# Fitting a nanobody to a DUF3887 protein

This site poses a mixed chemical problem: helices and strands present charged groups, amides and hydrophobic side chains close together, and a binder must suit them all. The target is a DUF3887 domain-containing protein from Alphaproteobacteria, and the binder is a nanobody. All structures and binding outcomes here are computed, and none has been tested experimentally.

Target sequence: MENNFGKLGANQIEALQKAQPIVDAILKAQDDGDYDTFCSYFEGALKQNITKDDFHKNQQNIENSMGKVIKTHFVTSLKRAGLVGLVYKCKFSKSDDDFMVTITFNDNSDPLMATGIWIS

Starting nanobody: EVQLVESGGGLVQPGGSLRLSCAASGFTFSSYYMSWVRQAPGKGLEWIGRIKNEDFTFYNPSLKSLVTISRDNSKNTLYLQMNSLRAEDTATYYCARDSAHMGYSASGGFEFLDYWGQGTTVTVSS

In silico complex, binder last:
């Protein structure tokens, strides 16, 4: 099986190696309320839809109800047409629950750009 | 069991207004974001917006000027107010429970809608 992840690489290990620093930076920016850094990793069209006010509202809601990310464990990758998703199990500081964080990337962009993120 | 029941659809003239309701049961309504989604005949799904409360309401940018989402947690009811309706707003409108705590997406934001209502049909025609 060769190169199933587009520009992220031939396999899951390569994809994770390329994407993990970006995933870490996105999550830290969300925790810190750092809008500019957060948006710098997203494609321009999505960036236009992430308003500063909405970002700060989401950050406050997450911090107040769940806290900040304290543990991140990679679970799996998802292949979709034109996208690669990375799925993590995360712990937040104010909750005993497990949370899922999914981040998707354009599999053909250089530099590598995120196309979505969800916490659920 | 989770149930979501939409109501308030029907025939309305162009330029008119309509308010849809969604009655929720079987879960702690106030704990979840709720979303509205629509599907025009022969078209794909289009996400309208989501609400946790008045401070955390988010809209599809292309529809933001046309709709207002609200909720009444004491009545377990979600609302969609639509104004200045046009023929292209003819669709089946669905409410859905939104299990995401946060989400940003180029695809429109319905990726974590885990329970859906049966839909209510809005027809905009003279």
């Amino acid at each position: 099986m060769e190169n199933n992840f587009g520009k992220l690489g031939a396999n899951q290990i390569e994809a994770l190696q390329k994407a993990q620093p970006i995933v870490d930076a996105i999550l830290k920016a969300q925790d810190d309320g750092d809008y500019d850094t957060f948006c710098s990793y997203f494609e321009g069209a999505l960036k236009q839809n992430i308003t500063k006010d909405d970002f700060h509202k989401n950050q406050q809601n997450i911090e107040n109800s769940m806290g900040k990310v304290i543990k991140t464990h990679f679970v799996t990758s998802l292949k979709r047409a034109g996208l690669v998703g990375l799925v993590y199990k995360c712990k937040f500081s104010k909750s005993d629950d497990d949370f899922m964080v999914t981040i998707t990337f354009n599999d053909n962009s250089d530099p590598l750009m995120a196309t979505g993120i969800w916490i659920s | 069991e989770v149930q979501l029941v939409e109501s308030g659809g029907g025939l309305v003239q162009p330029g008119g207004s309509l308010r849809l309701s969604c009655a929720a049961s079987g879960f702690t309504f106030s704990s979840y974001y709720m979303s509205w989604v629509r599907q025009a005949p022969g078209k794909g799904l289009e996400w309208i917006g989501r609400i946790k409360n008045e401070d955390f309401t988010f809209y599809n940018p292309s529809l933001k000027s046309l709709v207002t989402i609200s909720r009444d947690n004491s009545k377990n009811t979600l609302y969609l107010q639509m104004n200045s309706l046009r023929a292209e707003d003819t669709a089946t409108y669905y409410c859905a429970r939104d299990s995401a705590h946060m989400g940003y997406s180029a695809s429109g934001g319905f990726e974590f809608l885990d329970y859906w209502g049966q839909g209510t049909t809005v027809t905009v025609s003279s």

Numbering is sequential along each chain and follows no antibody scheme. Each design mutates the template, meaning the best design so far.

## 1. Y33W

With Y33W, is binding tightened or loosened? Tightened, by prediction, so this design becomes the template. In CDR1, Tyr33 grazes target Asn58 and Asn61, while tryptophan grazes only Asn61. The benefit may be indirect: binder Lys52 gains a hydrogen bond to target Asn61, and binder Phe56 now meets target Gln60.

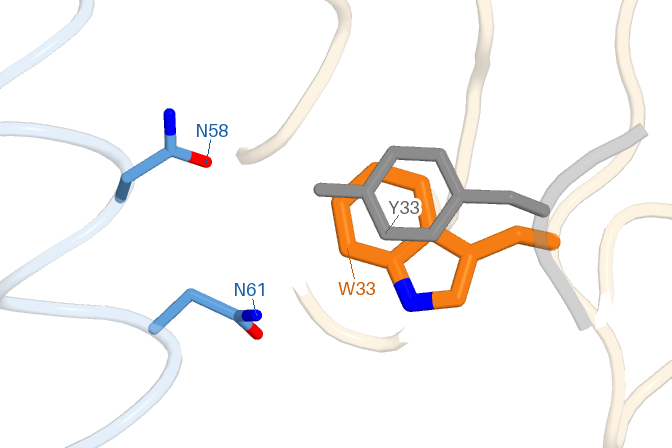
Y33W beside target Asn58 and Asn61, with the old side chain gray, the new one orange and target residues blue. The close-ups each come from a single predicted structure, whose polar contacts are dashed; the text counts only contacts that most of the models share.

## 2. M102E

Should M102E be considered a gain-of-binding variant? No, it loses much of its predicted binding. In CDR3, Met102 nestles among target Gln30, Asn58, Ile62, Ile117 and Ile119, sharing a backbone hydrogen bond with Ile119. The glutamate design cannot be placed reliably, plausibly because burying a charge among isoleucines is costly.

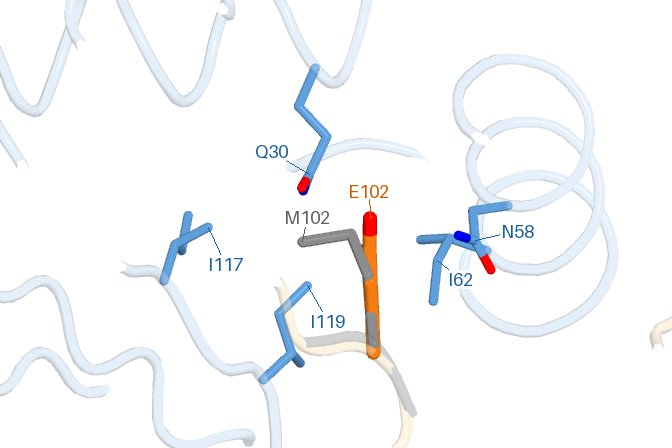
M102E with target Gln30, Ile62, Ile117 and Ile119.

## 3. Y104L

Does Y104L send binding up, down or leave it flat? Down, as modeled. Tyr104 in CDR3 lies against target Phe38, Ile50 and Ile117 and hydrogen-bonds to Asn58. Leucine keeps those hydrophobic partners and the backbone bond to Ile117 but loses Asn58, suggesting that tyrosine's reach and hydroxyl matter. New salt bridges elsewhere do not make up the loss.

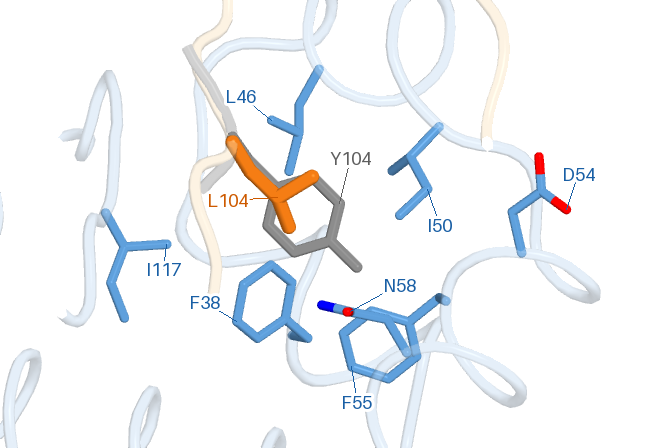
Y104L with target Phe38, Ile50, Asn58 and Ile117.

## 4. F58N

Would F58N make a stronger or a weaker candidate? Much weaker, the prediction says. Binder Phe58 in CDR2 rests against Asp54, Lys57 and Asn58 of a target helix. Asparagine offers only a hydrogen bond to target Asn58, apparently a poor exchange for the ring's broad face.

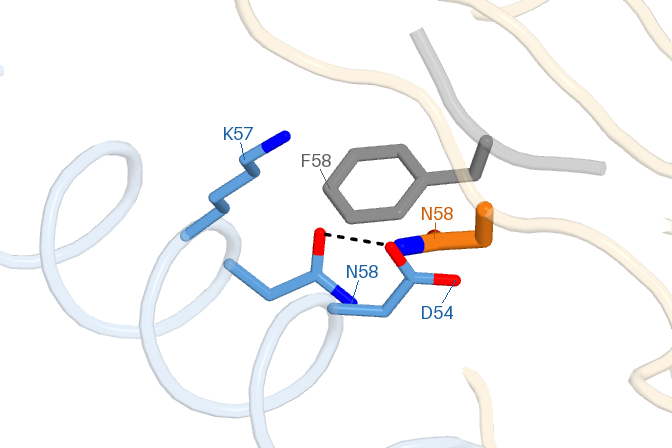
F58N with target Asp54, Lys57 and Asn58.

## 5. W33T

Does W33T tighten or loosen binding? It loosens predicted binding sharply. Binder Trp33 only brushes target Asn61, yet threonine leaves no credible bound arrangement. That light contact does not explain the loss; perhaps a large ring supports the neighboring binder loops.

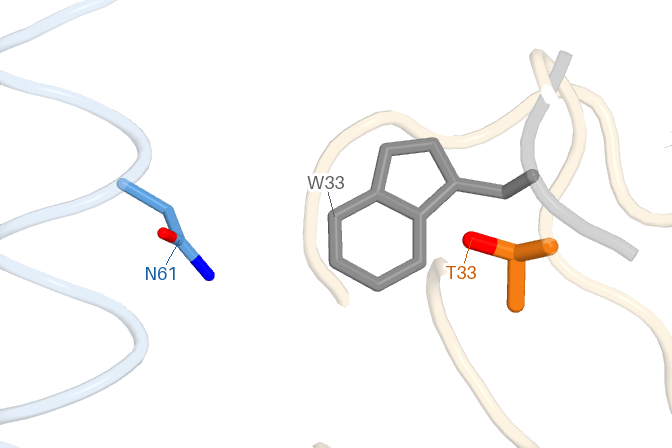
W33T with target Asn61.

## 6. M102K

Does M102K count as a gain of binding? No, a large loss is predicted. Binder Met102 fits against target Ile62, Ile117 and Ile119, whereas lysine yields no dependable complex. Since glutamate fares similarly, this pocket probably resists charge of either sign.

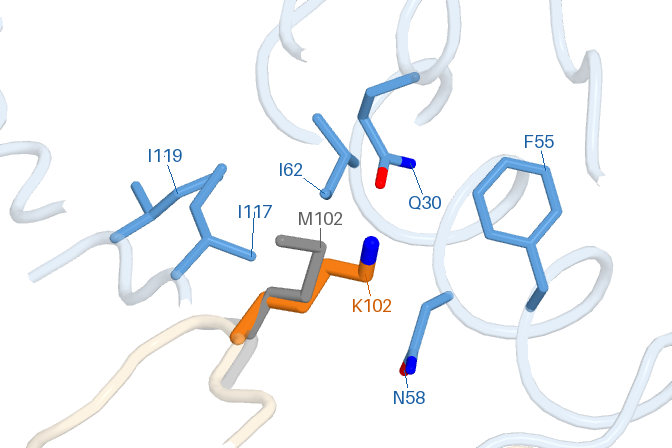
M102K with target Phe55, Ile62, Ile117 and Ile119.

## 7. F58I

Up, down or flat: how does F58I affect binding? Far down, by prediction. Like binder Phe58, isoleucine contacts target Asp54 and Asn58, but it trades Lys57 for Ile50. Hydrogen bonds from binder Lys52 to target Asn61 and binder Glu111 to target Trp118 also disappear. Hydrophobicity alone seems insufficient without the flat ring.

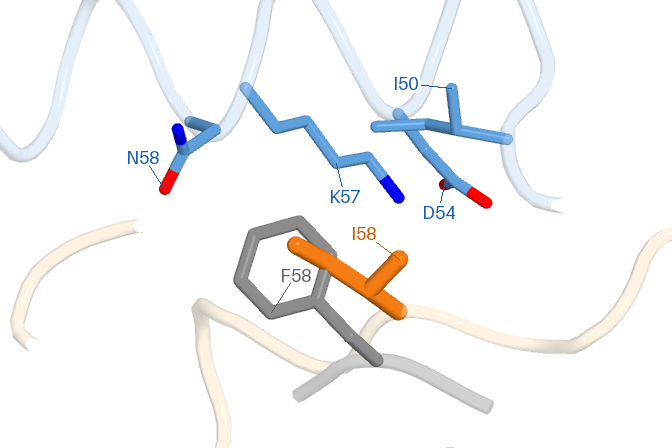
F58I with target Ile50, Asp54, Lys57 and Asn58.

## 8. F56Y

Is the F56Y design a stronger or a weaker candidate? Stronger, as computed, and it becomes the template. Phe56 in CDR2 touches target Lys57, Gln60 and Asn61. Tyrosine gives up Gln60 but adds a hydrogen bond to Asn64. A hydroxyl plausibly suits this polar helix face, although that bond is absent from later models.

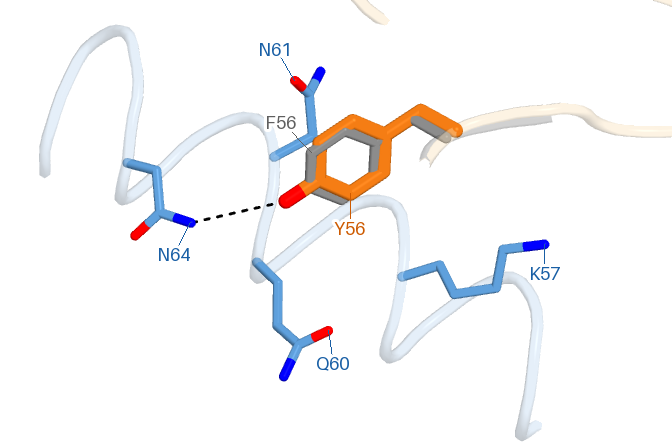
F56Y with target Lys57, Gln60, Asn61 and Asn64.

## 9. G103M

With G103M, is binding tightened or loosened? Tightened, the modeling suggests, and the mutation joins the template. Gly103 in CDR3 scarcely reaches target Ile117 and Trp118, while methionine lays a side chain against Trp118. Binder Tyr104 also gains target Leu46 and Phe55, so extra hydrophobic burial may explain the improvement.

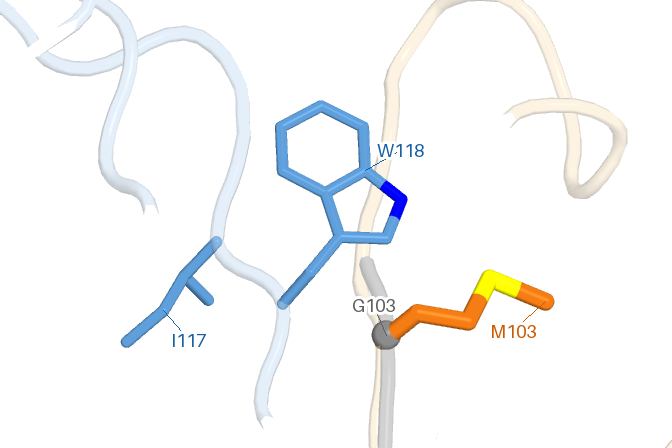
G103M with target Ile117 and Trp118.

## 10. A100Q

Should A100Q be considered a gain-of-binding variant? No, it is predicted to lose binding. Ala100 in CDR3 skims target Ile119 and Ser120, whereas glutamine leans on Trp118 and hydrogen-bonds to it. These added contacts do not explain the decline, though stripping water from a larger, polar group may carry a cost.

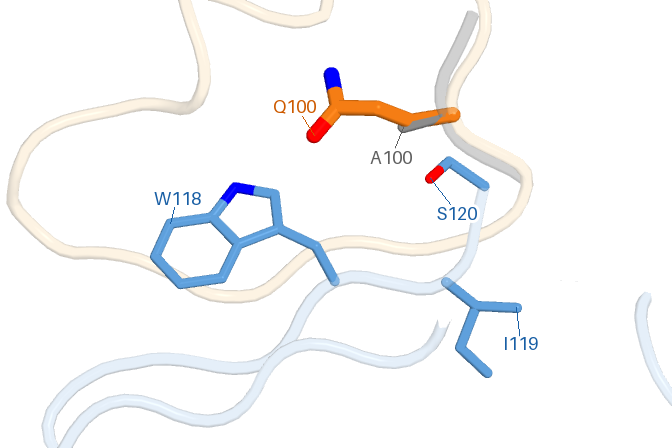
A100Q with target Trp118, Ile119 and Ser120.

## 11. H101I

Is binding up, down or flat with H101I? About flat, as modeled, so the template keeps His101. Both CDR3 residues contact target Met66, Phe99, Ile119 and Ser120 and make the backbone bond to Ile119. Despite some packing lost by binder Met102 and Tyr104, the histidine ring appears dispensable.

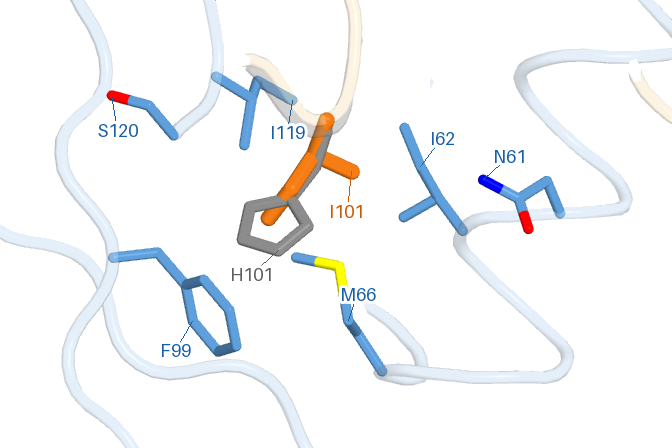
H101I with target Met66, Phe99, Ile119 and Ser120.

## 12. Y56R

Would Y56R give a stronger or a weaker candidate? Far weaker, by prediction. Binder Tyr56 covers target Lys57 and Asn61. Arginine keeps Asn61 and hydrogen-bonds to target Asn58 but leaves Lys57, and binder Lys52 and Thr57 lose their hydrogen bonds to the helix. Losing the ring and adding positive charge near lysines may both contribute.

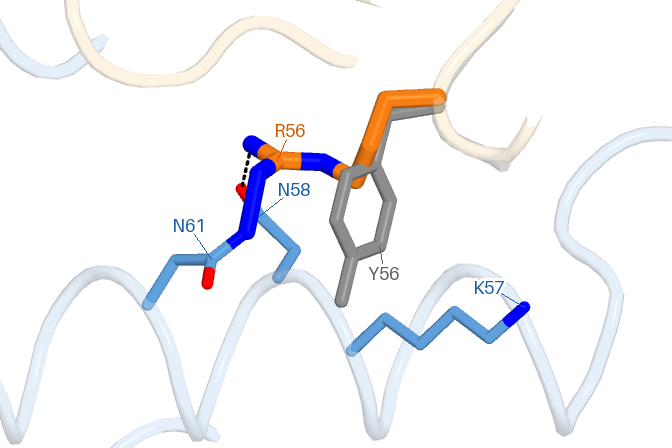
Y56R with target Lys57, Asn58 and Asn61, the old binder overlaid on the new pose.

## 13. K52E

Does K52E tighten or loosen binding? It is expected to loosen it greatly. Lys52 in CDR2 donates a hydrogen bond to target Asn61, and with glutamate no trustworthy complex emerges. A shorter, oppositely charged side chain that cannot donate this bond may unsettle the loop.

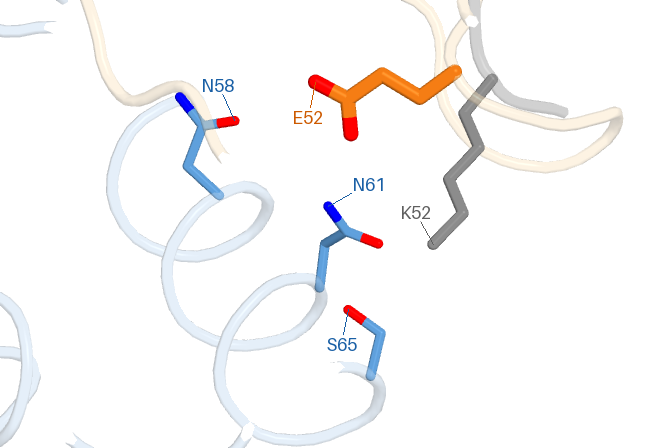
K52E overlaid on the template's pose, with target Asn58, Asn61 and Ser65.

## 14. Y104E

Is Y104E a gain-of-binding variant? No, computed binding falls steeply. Binder Tyr104 occupies a hollow lined by target Phe38, Leu46, Ile50, Phe55 and Ile117 while hydrogen-bonding to Asn58. The glutamate design finds no convincing placement. It fares worse than leucine did, probably because it both removes the ring and brings charge into oily surroundings.

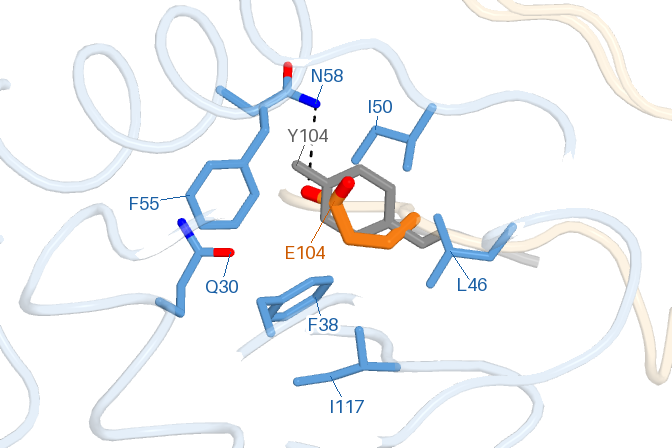
Y104E with target Phe38, Leu46, Ile50, Phe55 and Ile117.

## 15. F112Y

Up, down or flat: what does F112Y do to binding? Roughly flat, by prediction, and Phe112 stays in the template. Either CDR3 ring sits against target Met100, Trp118 and Ser120. The added hydroxyl makes no hydrogen bond to the target, which may be why little changes.

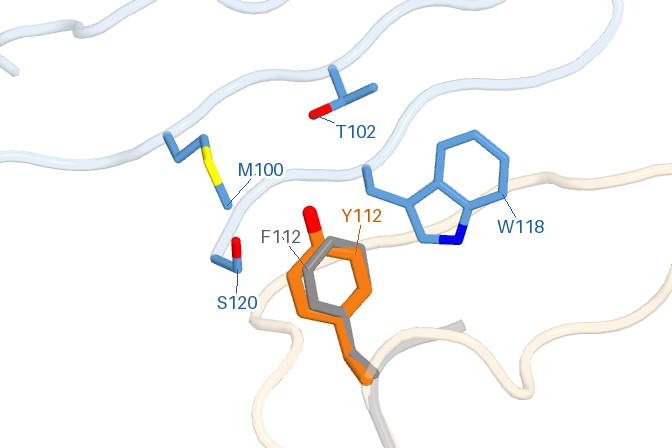
F112Y with target Met100, Thr102, Trp118 and Ser120.

## 16. M102Y

Would M102Y make a stronger or a weaker candidate? Weaker, as modeled. Tyrosine retains the partners of binder Met102 and adds a hydrogen bond to target Gln30, but binder Tyr104 loses target Phe55. The rigid ring may crowd the pocket, though it is tolerated better than either charge.

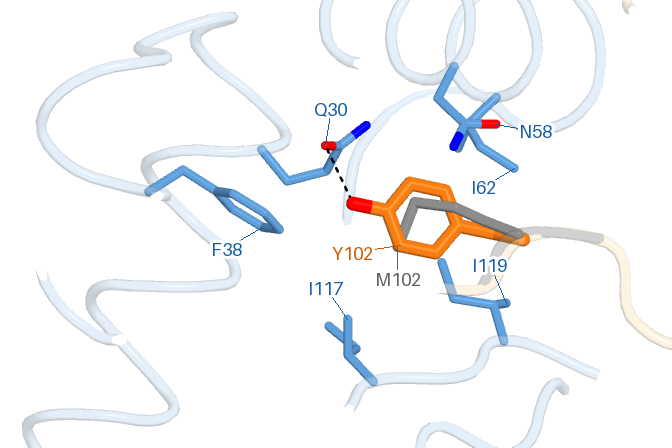
M102Y with target Gln30, Ile62, Ile117 and Ile119.

## What this target wants

The best design is design 9, carrying Y33W+F56Y+G103M. Its predicted binding is far better than the start's, with moderate confidence in the modeled interface.

Final nanobody: EVQLVESGGGLVQPGGSLRLSCAASGFTFSSYWMSWVRQAPGKGLEWIGRIKNEDYTFYNPSLKSLVTISRDNSKNTLYLQMNSLRAEDTATYYCARDSAHMMYSASGGFEFLDYWGQGTTVTVSS

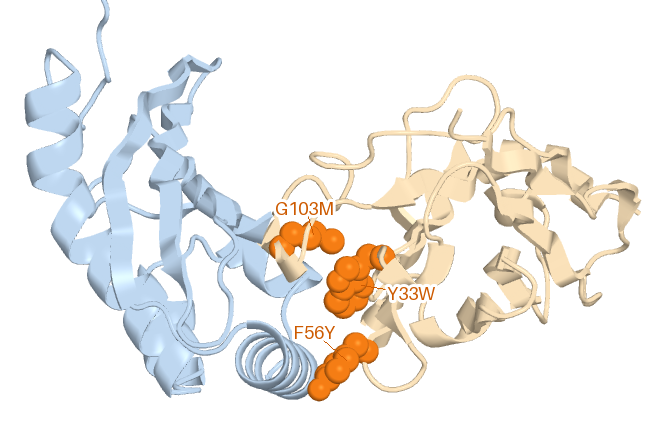
The final complex, with the target pale blue, the binder pale orange and the Y33W+F56Y+G103M side chains as orange spheres.

The predictions favor a CDR3 that pairs its backbone with the target strand at Thr115, Ile117 and Ile119 while filling the adjacent hydrophobic surface. On the binder, that means flexible, nonpolar Met102, aromatic Tyr104 with its hydrogen bond, and Met103 against target Trp118. Binder position 100 does better with alanine than glutamine, 101 accepts histidine or isoleucine, and 112 accepts phenylalanine or tyrosine.

Against the polar helix, the predictions favor binder rings at Tyr56 and Phe58, the hydrogen-bond donor Lys52, and bulky Trp33 nearby. They disfavor charge at binder positions 102 and 104, charge reversal at 52, and loss of the rings at 33, 56, 58 and 104. An extra hydrogen bond does not by itself promise better predicted binding, particularly when existing packing is lost.